Side-chain swaps in a minibinder against a Flavobacterium DUF3858 protein

The target is a DUF3858 domain-containing protein from Flavobacterium, possibly just one domain of it. The site spans several strands, a helical stretch and nearby loops.

Target sequence: MSISIPEGYAVESIPKAMKISTGENVGLFAFNILSEQNKIQIVITKEINNAIVSENFYPVLKDFYQQMIDKQNEKIVLKKI

Starting minibinder, 74 residues: GRIRFTAKELARIAKKNGGSLDFMFYFTQSSKALKAFLRAIKRIIESLKDNPRLRKDYEELYEDVLKEYEEELQ

Here is the predicted structure of the unmutated complex.
Amino acid sequence: MSISIPEGYAVESIPKAMKISTGENVGLFAFNILSEQNKIQIVITKEINNAIVSENFYPVLKDFYQQMIDKQNEKIVLKKI
Amino acid sequence: GRIRFTAKELARIAKKNGGSLDFMFYFTQSSKALKAFLRAIKRIIESLKDNPRLRKDYEELYEDVLKEYEEELQ
């Protein structure tokens, strides 16, 4: 996804990239934002597979989703120039 | 003056303004796979009658997944 930066603004900060997996081929989350010239490119990959999920997998799943949620709640900051 | 957006908020703005979604790999995974995953979690919840704490934990996870993927489930 590519977005033009509004006129009179510049990127001040963007969230750091992240790539995490639950293991066992259940979940994958990849998050990356690139700022080039007057554009922001956002690449978010979310993969959910219908693998065997046991009750003992809860801590792994919860940690995965918490990290995914927290990363996606991080802000891109634009500053008026 | 500063403006702050999450990646999802910017994605909605770009979509509204005719932007393209280049690599939302989740969109290439069918909603069928996501629904199957949610059904698997639901079956685990149903099997945890004798462990109410873990059952509640999985119920919270189920709701988190629903909320996170709400748009994809439509």

All structures and binding changes here are computed predictions, and none is a lab measurement. Each mutant is built on the best design so far, the working design, and compared with it.

The first mutant is R2→K/D64→E/E68→D, in the binder's first strand and third helix. The starting design has no reliable docked position, so the old residues have no known partners. For these swaps, predicted binding is about steady. All three preserve charge, the placement stays uncertain, and they are not kept.

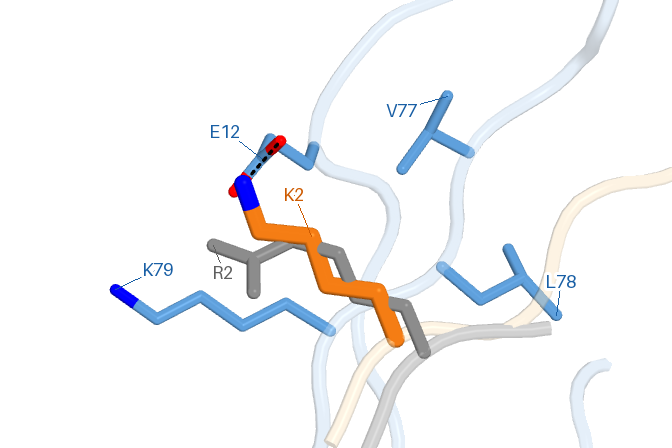
Binder R2→K, with the old side chain in gray, the new one in orange, and target E12, V77, L78 and K79 in blue. Dashes in these pictures mark polar contacts in a single prediction; the text goes by what most predictions agree on, which may be fewer bonds.

L61→R puts a charge in place of a leucine on the binder's third helix. The swap makes predicted binding weaker. Losing a hydrophobic side chain may be the cost, but there are no dependable contacts to check that against.

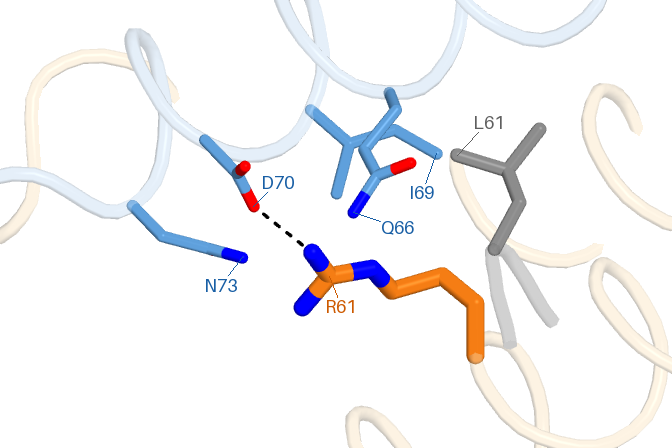
Binder L61→R with target Q66, I69, D70 and N73, the old binder laid onto the new pose.

A7→M/D57→E/E68→W enlarges one side chain on the binder's first helix and two on its third. Modelled engagement of the target wanes. The binder still has no settled position, so the cause is unclear.

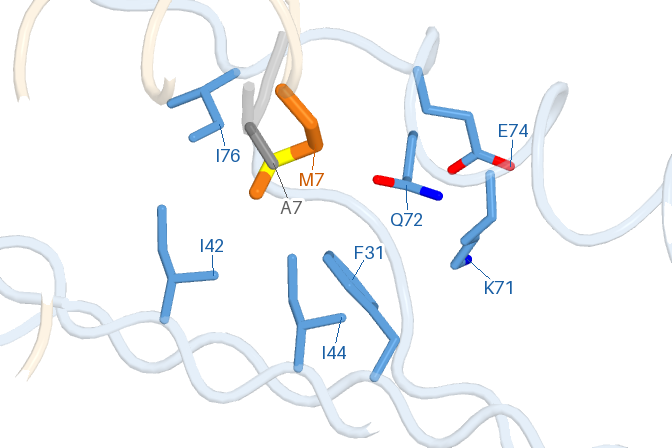
Binder A7→M with target F31, I42, I44 and Q72.

S20→M/I44→E/E68→G alters a binder loop and the second and third helices. With the starting design as the baseline, it lowers predicted affinity. Charging a hydrophobic position or putting glycine in a helix could each hurt, though the docking is too uncertain to say.

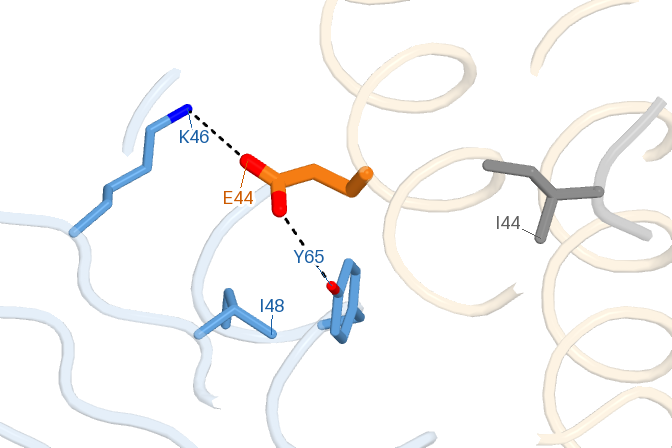
Binder I44→E with target K46, I48 and Y65, the old binder laid onto the new pose.

A7→N/M24→K/Y58→Q puts a polar side chain into each binder helix. For this mutant, predicted binding is lower. Again no trustworthy interface explains the result, and the starting design stays.

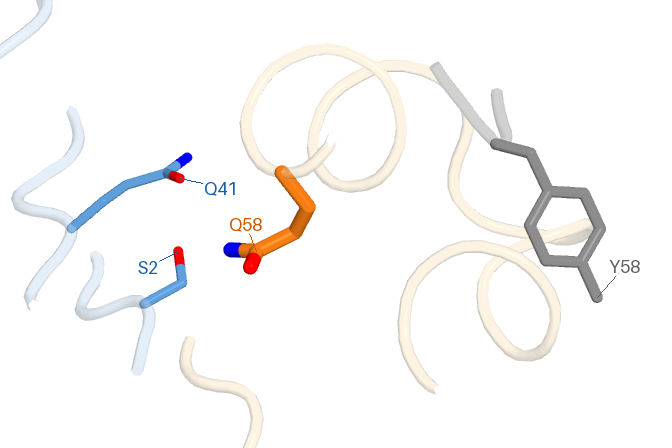
Binder Y58→Q with target S2 and Q41, the old binder laid onto the new pose.

Y58→W exchanges that same third-helix tyrosine, which has no assignable contacts, for a larger aromatic. It makes predicted binding much stronger. The binder now docks convincingly, with W58 against target E55, F57, Y58 and L61. The broad indole probably covers this helical patch better than tyrosine can. This becomes the working design.

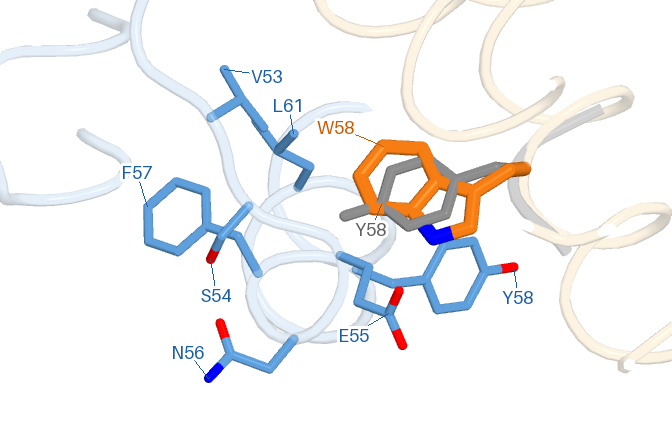
Binder Y58→W with target E55, F57, Y58 and L61.

Next is T6→S/A36→K/A40→M. Binder T6, in a loop, rests on target N73 and K75, while both second-helix alanines only graze target A51. Modelled engagement intensifies greatly, and all three swaps carry forward. S6 keeps target N73, K36 lies against target I48, and M40 reaches target V26 and V53. The binder also shifts: its A7 and K8 form backbone hydrogen bonds with target Q72, and its K8 leaves the like-charged target K46, although its F23 and M24 lose target I42. Longer side chains plausibly fill space the alanines left empty, but no single swap can be credited.

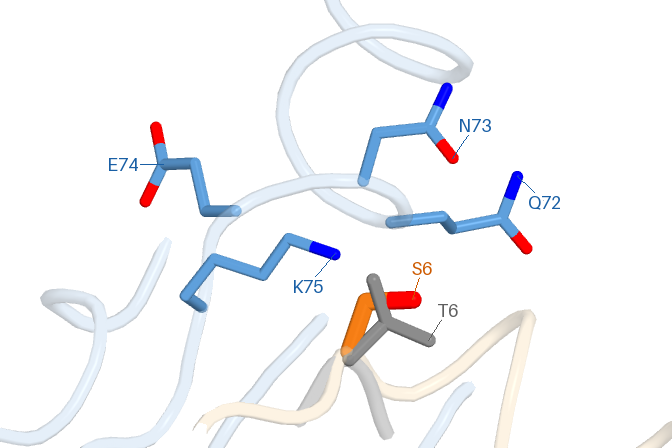
Binder T6→S with target Q72, N73, E74 and K75.

In K8→R/G19→P/F37→M, binder K8 starts against target Q72, loop residue G19 has no lasting partner, and second-helix F37 touches target I48, L61 and Y65. Against the working design, the set raises predicted affinity and is adopted. R8 keeps the lysine's contacts, P19 stays off the interface, and M37 trades target L61 for F64. Binder I41 picks up target L61, and binder Q29 gains a hydrogen bond to the backbone of target K46. Flexible methionine may fit better, or proline may stiffen the loop; the effects cannot be separated.

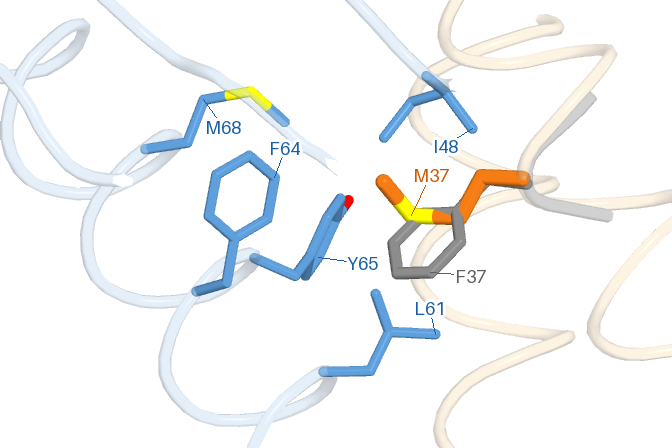
Binder F37→M with target I48, L61, F64, Y65 and M68.

E68→M removes a charge from the binder's third helix, where the glutamate leans on target I69. For this swap, predicted binding is lower. M68 keeps I69 and adds target Y65, while binder D22 loses its hydrogen bond to the backbone of target S2. These contacts do not clearly explain the drop, and extra hydrophobic contact is evidently no guarantee of a gain.

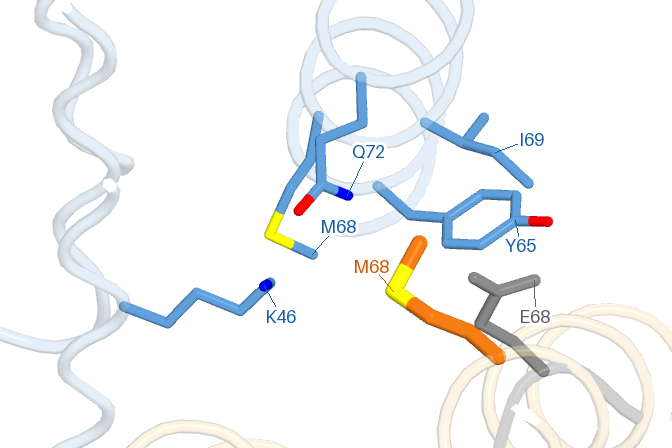
Binder E68→M with target K46, Y65, M68, I69 and Q72.

D57→M replaces another third-helix acid, this one lying against target Y58. It makes predicted binding little different and is not kept. M57 touches the same tyrosine, while binder L54 loses it. The bond from binder D22 to target S2 disappears here too, which suggests it matters little by itself.

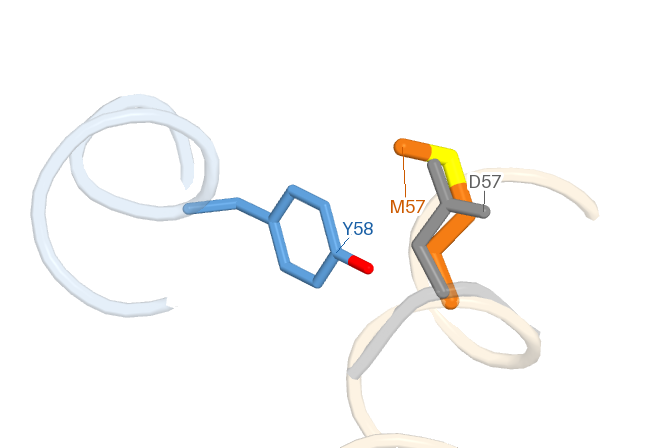
Binder D57→M with target Y58.

A7→L/I41→V/L61→A changes three hydrophobic contacts. Binder A7 sits against target F31 and I42, binder I41 touches target L61, and the binder's own L61 lies among target Y58, L61, K62 and Y65. Modelled engagement wanes sharply, and the binder no longer docks reliably. Leucine may crowd position 7, or the two smaller residues may hollow out the contact with the target's helical face.

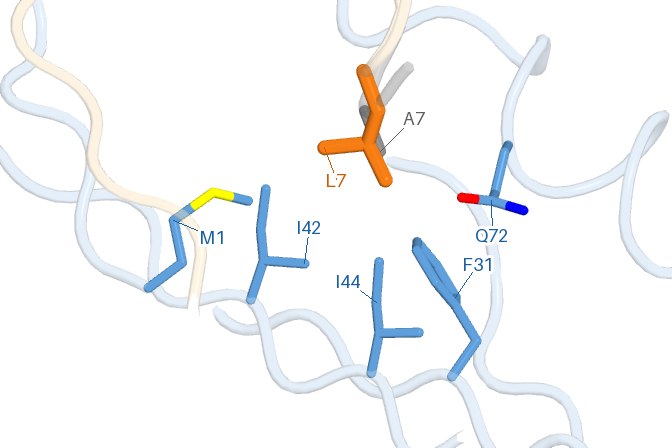
Binder A7→L with target M1, F31, I42, I44 and Q72.

D57→N turns the binder aspartate beside target Y58 into its neutral amide. Relative to the working design, predicted affinity stays near baseline, so the aspartate remains. N57 still meets the tyrosine. With methionine also tolerated, the charge here appears dispensable.

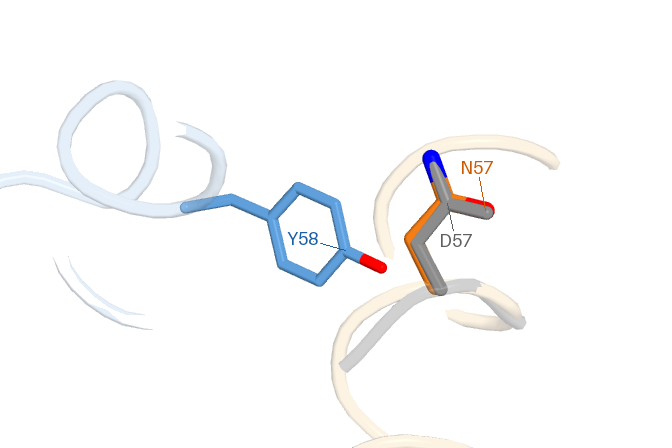
Binder D57→N with target Y58.

In I44→A/L48→H/V65→G, binder I44 and loop residue L48 start against target E55, and binder V65 against target Y65. For this mutant, predicted binding is much lower. H48 keeps target E55, but A44 only brushes target V53 and G65 hardly reaches target Y65. Binder Q29 also loses its bond to target K46. Stripping two hydrophobic side chains likely loosens the interface, and glycine may destabilize the third helix.

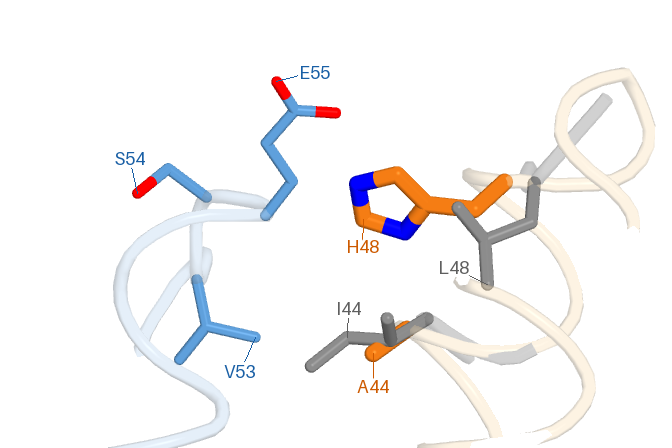
Binder L48→H and I44→A with target V53, S54 and E55.

G1→E/I3→L/S6→N alters the binder's N-terminal stretch. G1 and I3 pair through their backbones with target K80 and L78, I3 also touches target Y9, and S6 touches target N73. The swaps make predicted binding weaker. Those contacts all survive, but binder R8 loses its backbone bond with target Q72, and binder E9 its salt bridge with target K75. The start of the first helix may be sitting less comfortably.

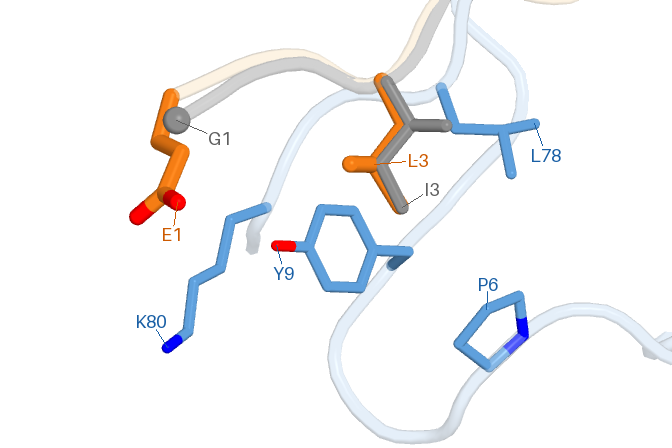
Binder I3→L and G1→E with target P6, Y9, L78 and K80.

K36→R/M37→V/V65→L acts on one cluster: binder K36 touches target I48, M37 touches target I48, F64 and Y65, and V65 touches target Y65. Modelled engagement falls steeply. R36 moves to target N50, V37 no longer reaches target F64, and L65 moves to target I69. Each swap preserves chemical class, so length and shape seem to matter here, though the blame cannot be divided.

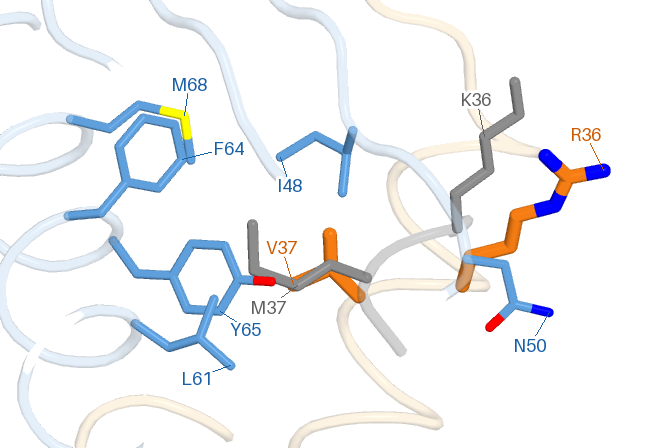
Binder M37→V and K36→R with target I48, N50, F64 and Y65.

Q29→V replaces a second-helix glutamine that hydrogen bonds to the backbone of target I44 and K46 and rests on target T45. Compared with the working design, it greatly lowers predicted affinity. V29 touches target K46 and I48, but its side chain cannot hydrogen bond, and binder F23 and Y26 lose target M1. The glutamine amide probably satisfies exposed backbone groups on this target strand, which hydrophobic contact cannot do.

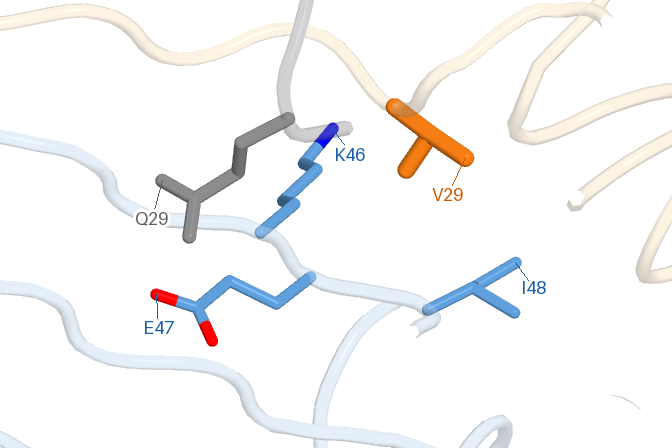
Binder Q29→V with target K46, E47 and I48, the old binder laid onto the new pose.

F5→M changes a binder strand residue that nestles against target I3, I76 and L78 and pairs with the backbone of I76. For this swap, predicted binding is about steady, and it is not adopted. M5 retains only the backbone bond, while binder A11 and F23 gain target M1 and I3, respectively. Those contacts may compensate, or the strand pairing may matter more than the ring.

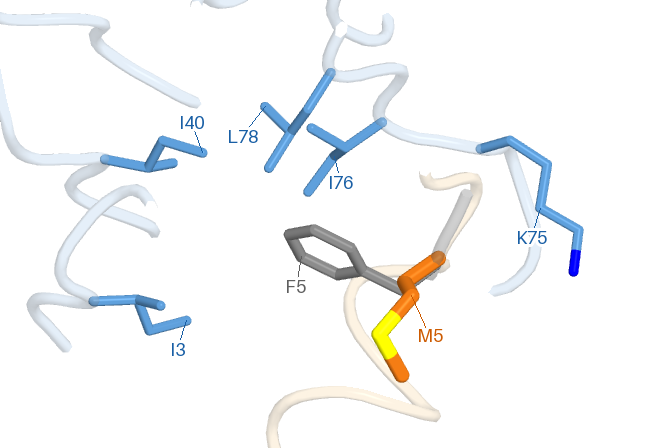
Binder F5→M with target I3, I40, K75, I76 and L78.

The best design overall carries T6→S/K8→R/G19→P/A36→K/F37→M/A40→M/Y58→W and is predicted to bind far better than the start.

Final sequence: GRIRFSARELARIAKKNGPSLDFMFYFTQSSKALKKMLRMIKRIIESLKDNPRLRKDWEELYEDVLKEYEEELQ

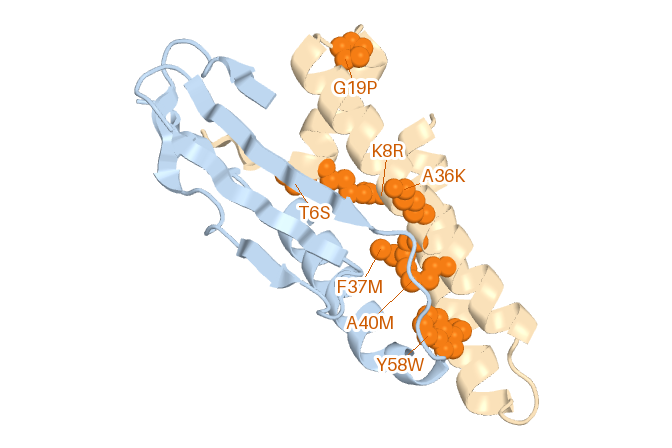
The whole final complex, with the target in pale blue, the binder in pale orange, and side chains that differ from the start as orange spheres.

The predictions favor a binder that covers the target's helical face with well-fitted hydrophobic side chains and hydrogen bonds to its strands. The clearest evidence, from single swaps, is for tryptophan at binder position 58, against target F57, Y58 and L61, and glutamine at binder position 29, on the backbone of target I44 and K46. Grouped swaps suggest long side chains at binder K36, M37 and M40, aliphatic ones at binder I41, I44, L61 and V65, and perhaps a small one at binder A7. The binder's N-terminal stretch adds backbone pairing with target I76, L78 and K80.

Binder position 57 tolerates methionine or asparagine, and position 5 tolerates methionine. The predictions argue against trading binder Q29 or E68 for the hydrophobic residues tried, shrinking several of the binder's aliphatic contacts at once, or assuming that conservative swaps are safe around target I48, F64 and Y65.